The target is a stress protein from Actinomycetes, or possibly one domain of it: MIRNVVVGRVREGVPAEAIERGLQALRDLTVDGVDFRLVAGLDLGLREGGASFAITGDFVDEDAYRTYDLDAEHNRIRAEMFAPISEIILRVQFRLPD

The starting binder is a nanobody of 126 residues: QVQLVESGGGLVQAGGSLRLSCAASGRTFSIDGYGWFRQAQGKEREFVATINVGTGVTYYTNSVKGRFTISRDDATNTVYLQMNSLKPEDTAIYYCAAAEVEIYLDNPPPSLYAYWGQGTQVTVSS

Co-folded model of the target and the binder:
């Protein structure tokens, strides 16, 4: 089991609603042949100067993650809803304990 | 491991054009963006252009906007920098770079790029 973690920071002045539209599009996304659990949310503002949102996805293996990452609708959502509002997006994948 | 190899540098007269190429090989799956940086003699390395792999979004430093175009051929995993209307101020070593983060900044620091080529010299004579 692999957990993908995405952390992004948006440009100054971007309203929370624009971020939430992108997160909801990802929550609604399905990818044929790939089962995954996606959780996403806005930063709570508990610390200054941090990120704006986070996304987690759990995948059975690297091939499942790779199929999700290369999916055309997934990448359309990235291009149309996240790229116009974002400054930087970081990703990390790590193994979950059995 | 990702390897980057630049080519296409050389000597050109002011007003001329060059096309730089950067061939990427190895574990390129993890690369979210490619960029070009340049370093003139006695100066720090500076950002030129970047392209995001998945989205295709590009950014350019102000001094090259309208003259330089970054592009990527997905089939050959090659990144290009088309340089038109070259000026003597464009003389530098040009480096290809690759990042494992999505960068939408218009002046990203070199530290965001994990992999670097050895560079190709571009010399623009007056």
């Amino acid at each position: 089991m692999i957990r993908n973690v995405v952390v992004g920071r948006v440009r100054e002045g971007v309203p929370a609603e624009a971020i939430e539209r992108g997160l909801q599009a990802l929550r609604d996304l399905t990818v044929d042949g790939v089962d995954f659990r996606l959780v996403a949310g806005l930063d709570l503002g508990l610390r200054e100067g941090g990120a704006s949102f986070a996304i987690t996805g759990d995948f059975v293996d690297e091939d499942a993650y790779r199929t999700y990452d290369l999916d055309a609708e997934h990448n359309r959502i990235r291009a149309e809803m996240f790229a116009p509002i974002s400054e930087i997006i970081l990703r990390v994948q790590f193994r979950l304990p059995d | 491991q990702v390897q980057l190899v630049e080519s296409g540098g050389g000597l050109v007269q002011a007003g001329g054009s060059l096309r730089l190429s950067c061939a990427a090989s190895g574990r390129t799956f993890s690369i979210d963006g490619y960029g070009w940086f340049r370093q003139a003699q006695g100066k720090e390395r500076e950002f030129v252009a970047t392209i995001n792999v998945g989205t295709g979004v590009t950014y350019y430093t102000n001094s090259v906007k309208g003259r330089f175009t970054i592009s990527r051929d997905d089939a050959t995993n090659t990144v290009y920098l088309q340089m038109n209307s070259l000026k003597p101020e464009d003389t530098a070593i040009y480096y290809c770079a690759a990042a494992e983060v999505e960068i939408y900044l218009d002046n990203p620091p070199p530290s965001l790029y994990a992999y670097w080529g050895q560079g190709t010299q571009v010399t623009v004579s007056s």

The site on the target combines a strand running from E87 to R91, the helix residues R66, N75, R78, A79 and A83, and the loop residues R11 and S86. We number each chain sequentially, without an antibody numbering scheme. Every structure and binding effect here is computed, and none is measured.

The binder starts with its CDR3 loop along the target strand. Its E102 and Y104 form backbone hydrogen bonds with target I89 and E87, while V101, L105 and L112 rest against target L90, E87 and I88, respectively. In CDR1, F29 lies against target Y65 and R66, and D32 forms a salt bridge with target R91. In CDR2, T55 meets target R78 and A79, and Y59 hydrogen-bonds to target R11. This design is our first running best, and each replacement is made in the binder.

## Trial 1: positions 55 and 104

Do T55W in CDR2 and Y104M in CDR3 make a better binder? No, the prediction is a poorer one. The small T55 sits against target R78 and A79, and Y104 lies over target A83, S86 and E87. With tryptophan and methionine, the binder cannot be placed reliably. Added bulk at the helix or the missing ring could be responsible, and we keep neither replacement.

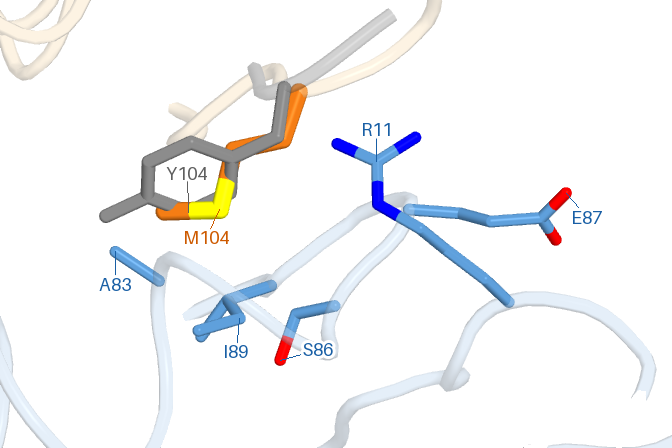
Y104M beside target R11, A83, S86, E87 and I89, with the old side chain gray, the new one orange and target residues blue. Only one of the repeated predictions is pictured each time, with dashes for its possible hydrogen bonds; the text follows the consensus of the predictions, so the two can differ.

## Trial 2: position 29

Would F29M, in CDR1, be a step backward? No, it is a predicted step forward. Phenylalanine touches target Y65 and R66, whereas methionine keeps only R66. A flexible chain may fit along the arginine more comfortably than a rigid ring, though the contacts alone do not explain the gain. F29M enters the running best.

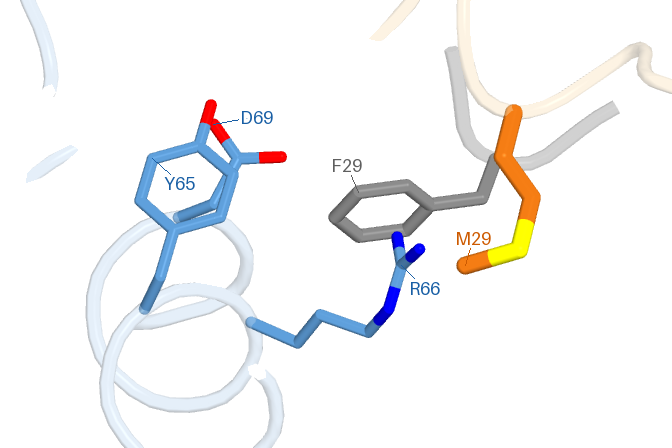
F29M with target Y65, R66 and D69.

## Trial 3: positions 103 and 104

After I103L and Y104R in CDR3, does binding go down? Yes, predicted binding falls steeply. I103 only grazes target E87, but Y104 covers target A83, S86 and E87, and in the running best its backbone also bonds to target R11. The variant has no dependable placement. Arginine would bring positive charge near R11, which may hurt, but its effect cannot be separated from the leucine's. Both are dropped.

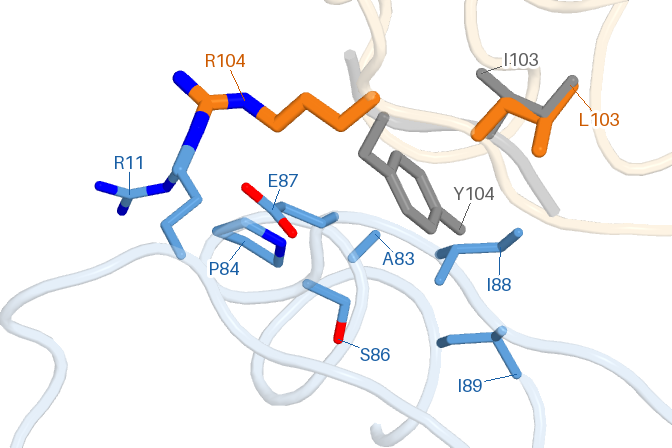
Y104R and I103L near target R11, A83, S86 and E87.

## Trial 4: positions 102 and 105

Is the CDR3 pair E102Y and L105H affinity-enhancing, affinity-reducing or neutral? It is predicted to be strongly affinity-reducing. E102 forms salt bridges with target R78 and R91, and L105 rests on target E87 and I88. Tyrosine removes the negative charge, and histidine is more polar than leucine. Either could explain why the complex becomes uncertain, and the running best stands.

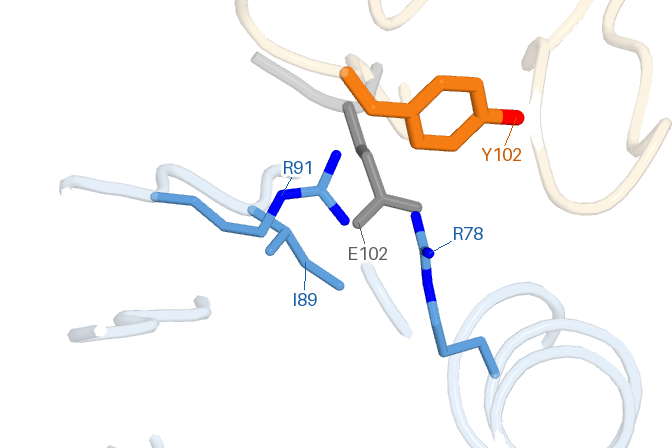
E102Y with target R78, I89 and R91.

## Trial 5: position 104

Does Y104G favour or disfavour binding? It heavily disfavours binding in the prediction, and we discard it. Glycine has no side chain to cover target A83, S86 and E87, and no convincing arrangement emerges. It could still make backbone hydrogen bonds in principle, so the tyrosine side chain probably supplies needed packing or steadies the loop that makes them.

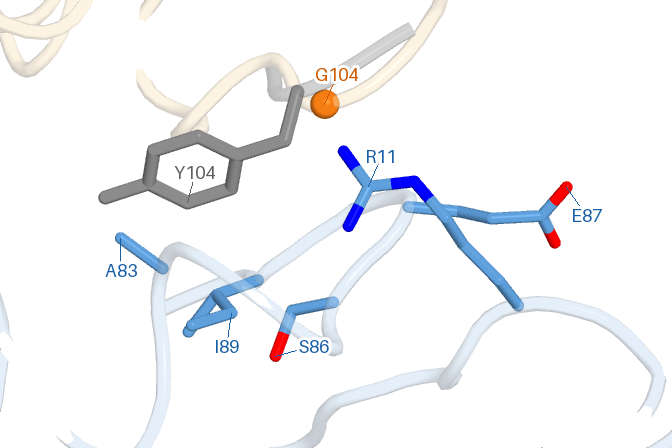
Y104G with target R11, A83, S86, E87 and I89.

## Trial 6: positions 55 and 105

Could T55V in CDR2 and L105G in CDR3 give a tighter hold? No, the computed hold is much looser. Valine resembles threonine in shape but removes the hydroxyl beside target R78 and A79. Glycine removes the whole side chain lying against target E87 and I88. That is the more drastic change, but the binder's position becomes doubtful and neither replacement can be singled out. Both are left behind.

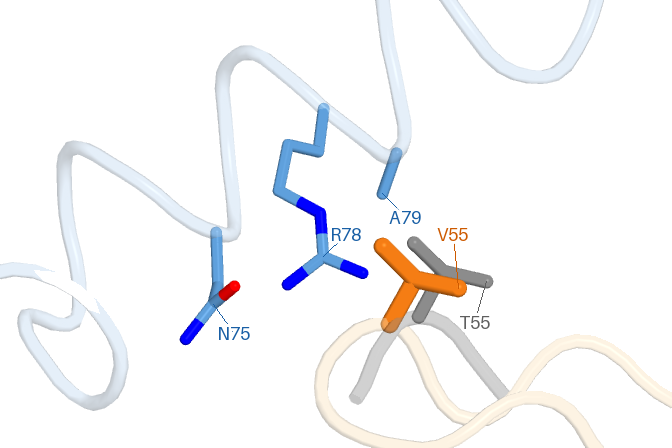
T55V with target N75, R78 and A79.

## Trial 7: positions 57 and 104

Is the variant with V57I in CDR2 and Y104F in CDR3 a better binder than the running best? No, it is predicted to be poorer. V57 just brushes target A83, and isoleucine adds a carbon there. Phenylalanine retains a ring for the patch at target A83, S86 and E87 but lacks the hydroxyl. Modest as they are, the replacements together leave no trustworthy model of the complex, and we move on without them.

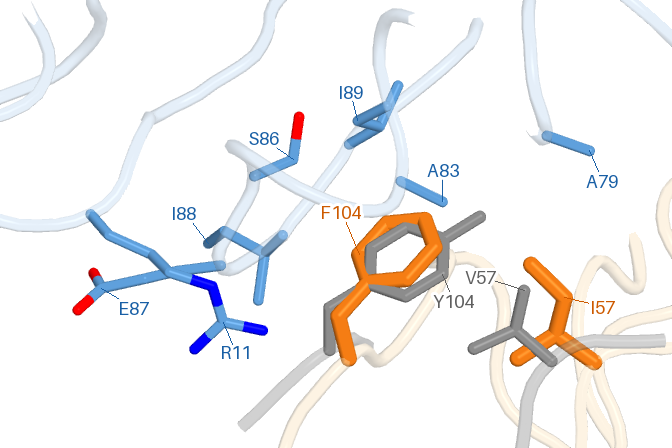
Y104F and V57I near target R11, A83, S86 and E87.

## Trial 8: position 104

Would Y104M on its own be a step backward? Yes, predicted binding worsens greatly. Tyrosine's contacts with target R11, A83, S86 and E87 give way to an unresolved interface. Methionine is hydrophobic and fairly large, so those properties seem insufficient here, and a flat, rigid ring probably matters. Y104 stays.

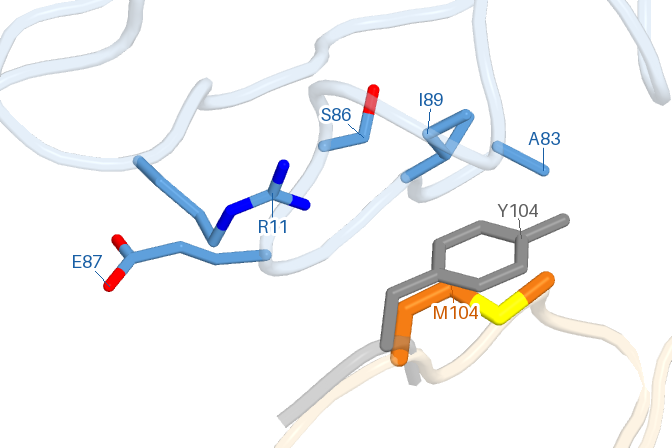
Y104M with target R11, A83, S86, E87 and I89.

## Trial 9: positions 32 and 55

Does binding drop after D32E in CDR1 and T55M in CDR2? Yes, the calculation shows a large drop. Glutamate keeps the charge that D32 offers target R91 but carries it farther out, and methionine lengthens the side chain against target R78 and A79. The binder's placement becomes unreliable. Either extension might crowd the interface, and neither is retained.

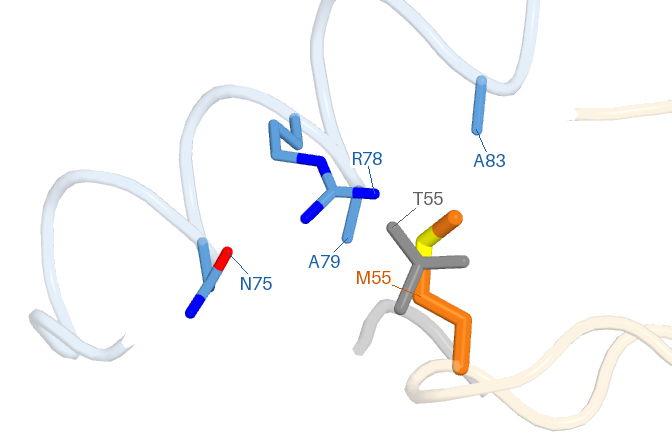
T55M with target N75, R78, A79 and A83.

## Trial 10: position 101

How should we classify V101L in CDR3: enhancing, reducing or neutral for affinity? It is predicted to be affinity-enhancing. Valine touches target I88 and L90, while leucine touches only L90, and binder L112 also loses its contact with I88. Leucine branches farther from the backbone and may fit the hydrophobic L90 better, so fit may count for more than the breadth of contact. V101L joins the running best.

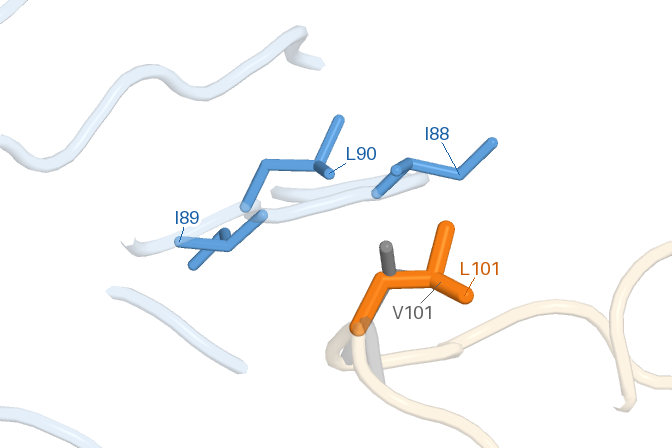
V101L with target I88, I89 and L90.

## Trial 11: positions 57 and 102

Do V57W in CDR2 and E102D in CDR3 favour or disfavour binding? They strongly favour predicted binding. Aspartate preserves glutamate's salt bridges to target R78 and R91, along with its backbone bond and packing at target I89. Tryptophan skims target R11 and A83, where valine skimmed only A83, and binder Y59 loses its hydrogen bond to R11.

A shorter acid may hold the arginines with less freedom of movement, or tryptophan may fill out the edge of the interface. We cannot divide the credit, and both go forward.

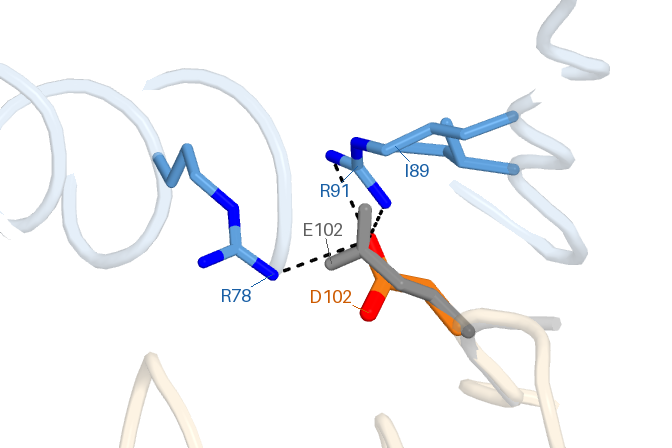
E102D with target R78, I89 and R91.

## Trial 12: positions 56 and 59

Could G56R and Y59D, both in CDR2, tighten the hold on the target? Yes, a tighter hold is expected. Neither position makes a lasting target contact before or after, so the contacts offer no explanation. An effect on loop shape or longer-range electrostatics is possible. The pair becomes part of the running best.

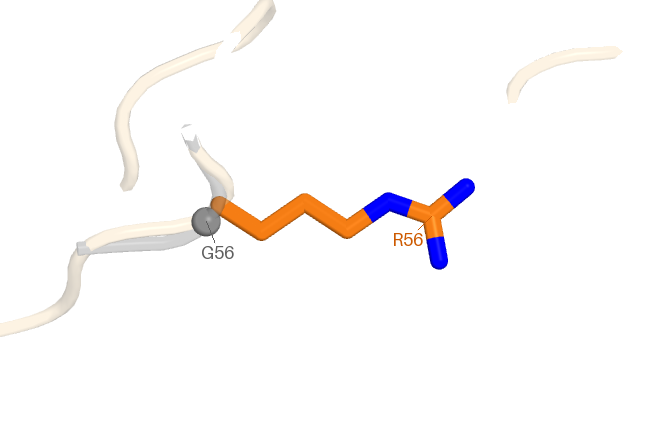
G56R, with no target residue close enough to be drawn.

## Trial 13: position 103

Does I103V, in CDR3, make a better binder? No, the two designs are predicted to be on par. Both side chains only graze target E87, which suggests that isoleucine's extra carbon does little. Binder W57 settles more closely against target A83, without evident benefit. The running best keeps I103.

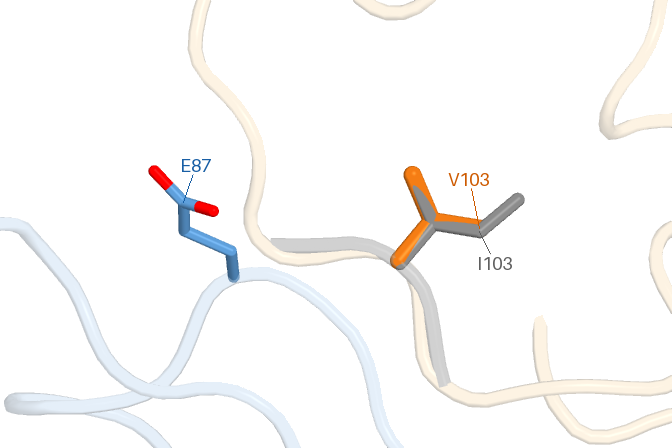
I103V with target E87.

## Trial 14: positions 29 and 101

Would M29F in CDR1 and L101V in CDR3, which restore starting residues, set the binder back? Yes, modelled binding worsens. Phenylalanine reaches target Y65 and D69 as well as R66, and valine reaches target I88 as well as L90. Binder L112 regains I88 while L105 loses it. Broader contact at the replaced positions does not help, in agreement with the earlier single replacements, so M29 and L101 remain.

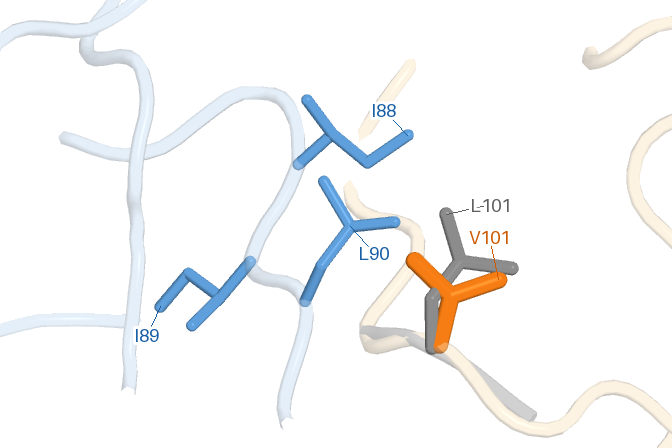
L101V with target I88, I89 and L90.

## Trial 15: position 101

After L101Y, does binding decline? Yes, it declines in the prediction. Tyrosine retains leucine's contact with target L90 and adds I88, but its rigid ring and polar tip may suit these aliphatic residues less well. With both the smaller valine and the larger tyrosine faring worse, leucine seems the closest match in shape, and it stays.

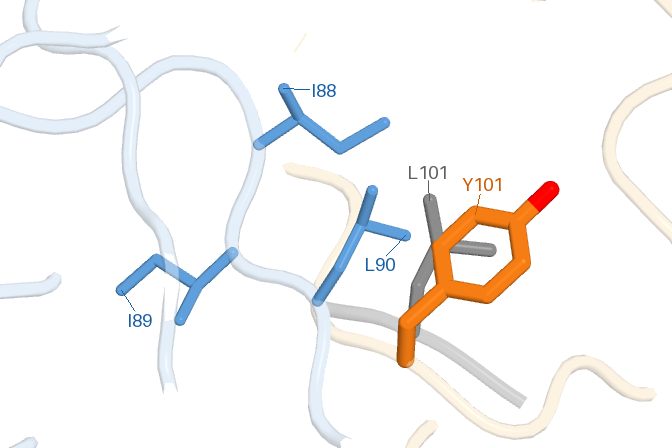
L101Y with target I88, I89 and L90.

## Trial 16: position 105

Does L105F, in CDR3, enhance affinity, reduce it or leave it alone? It reduces predicted affinity. In the running best, L105 lies against target E87 and I88 and also makes a backbone hydrogen bond with E87. Phenylalanine loses that bond and the I88 contact, leaving only a light touch on E87. The ring probably keeps this part of the loop from settling against the strand, so we retain leucine.

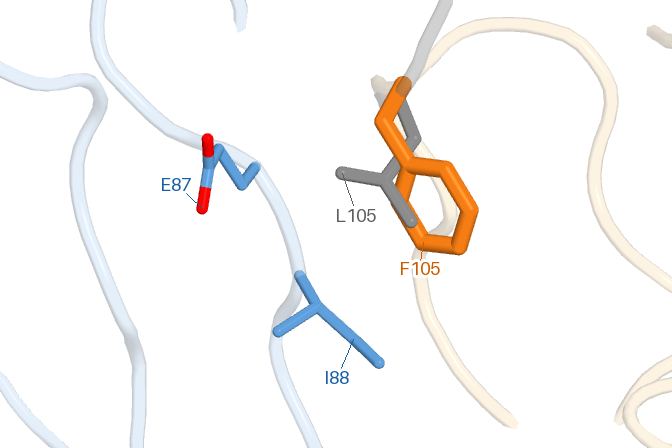
L105F with target E87 and I88.

## Trial 17: position 104

Is binding favoured or disfavoured by Y104F alone? It is disfavoured in the calculation. Phenylalanine keeps the backbone bonds to target R11 and E87 and the packing over A83, S86 and E87. A ring therefore seems enough to preserve the arrangement, yet tyrosine's hydroxyl adds something that the contacts do not reveal. Y104 is kept.

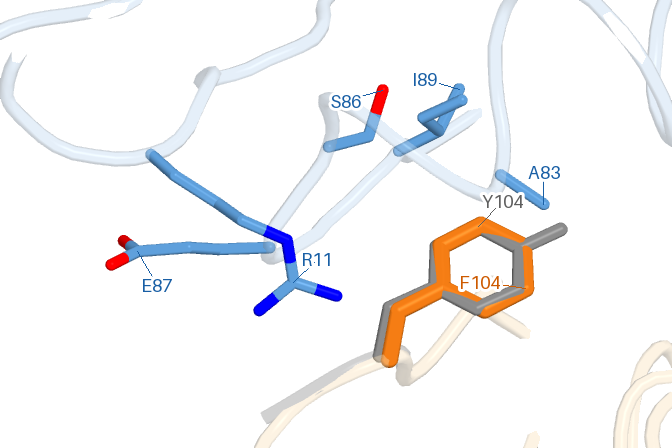
Y104F with target R11, A83, S86, E87 and I89.

## Trial 18: positions 54 and 104

Might G54V in CDR2 and Y104W in CDR3 give a firmer grip? No, the predicted grip is far looser. Valine presses against target N75 and R78, which glycine only brushes, and tryptophan adds target I89 to tyrosine's contacts.

Elsewhere, binder D32 gains a salt bridge with target R78 and L112 gains contact with target I88, but M29 leaves target R66 and T55 leaves R78. The added bulk may shift the binder into a poorer fit, though we cannot say which replacement is responsible. Neither is adopted.

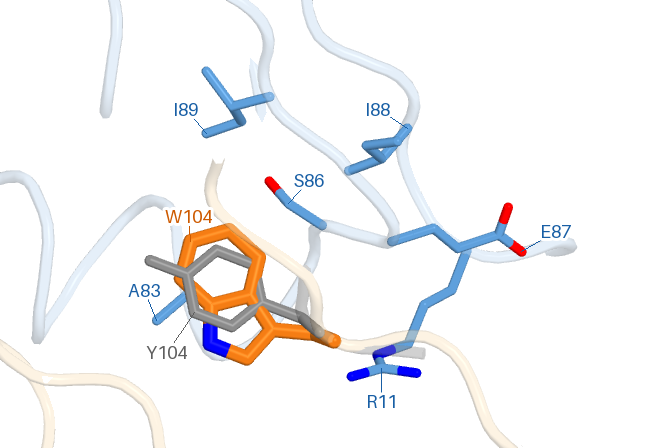
Y104W with target R11, A83, S86, E87, I88 and I89.

## Trial 19: positions 57 and 104

Do W57P in CDR2 and Y104F in CDR3 improve on the running best? No, they make a much poorer binder by prediction. Proline removes the ring that skims target R11 and A83 and constrains the backbone, while phenylalanine removes the hydroxyl at 104. No reliable complex is found. Since Y104F alone keeps its contacts and costs less, proline probably adds to the damage. The running best is unchanged.

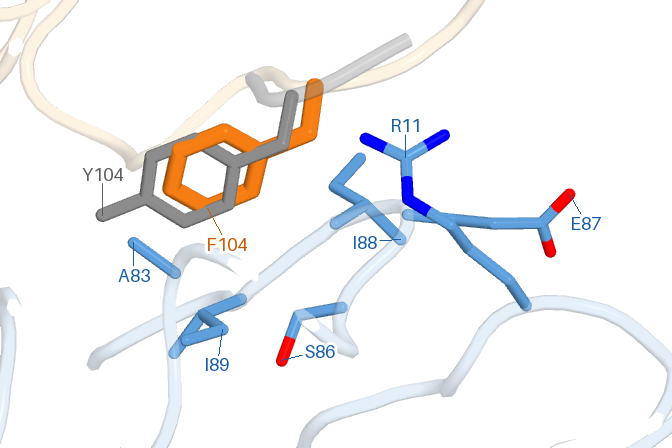
Y104F with target R11, A83, S86, E87, I88 and I89.

## What the target wants from a binder

The best design overall comes from trial 12 and carries F29M, G56R, V57W, Y59D, V101L and E102D. It is predicted to bind far better than the start, with a confidently modelled interface.

Its sequence is: QVQLVESGGGLVQAGGSLRLSCAASGRTMSIDGYGWFRQAQGKEREFVATINVGTRWTDYTNSVKGRFTISRDDATNTVYLQMNSLKPEDTAIYYCAAAELDIYLDNPPPSLYAYWGQGTQVTVSS

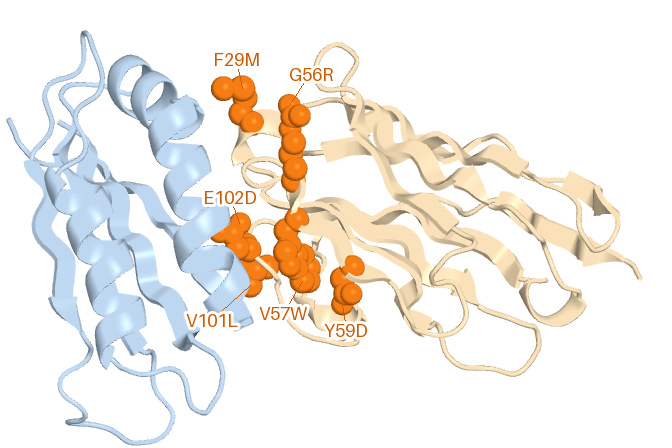
The final complex, with the target pale blue, the binder pale orange and side chains that differ from the start shown as orange spheres.

The predictions favour a CDR3 that pairs its backbone with target E87 and I89. Along that loop, they favour leucine at 101 against target L90, an acid at 102 between target R78 and R91, tyrosine at 104 over target A83, S86 and E87, and leucine at 105 against target E87 and I88. Position 103 accepts isoleucine or valine.

Around this core, the preferred design has methionine at 29 against target R66 and retains the small threonine at 55 against target R78 and A79, although 55 is never varied alone. D102 is supported only together with W57, and R56 only together with D59.

Above all, the predictions argue against removing the ring at binder position 104, where even losing the hydroxyl has a cost. They also discourage tyrosine or valine at 101, phenylalanine at 105 and, less directly, proline at 57. On this target, they favour side chains that fit and preserve the strand pairing over those that merely touch more residues.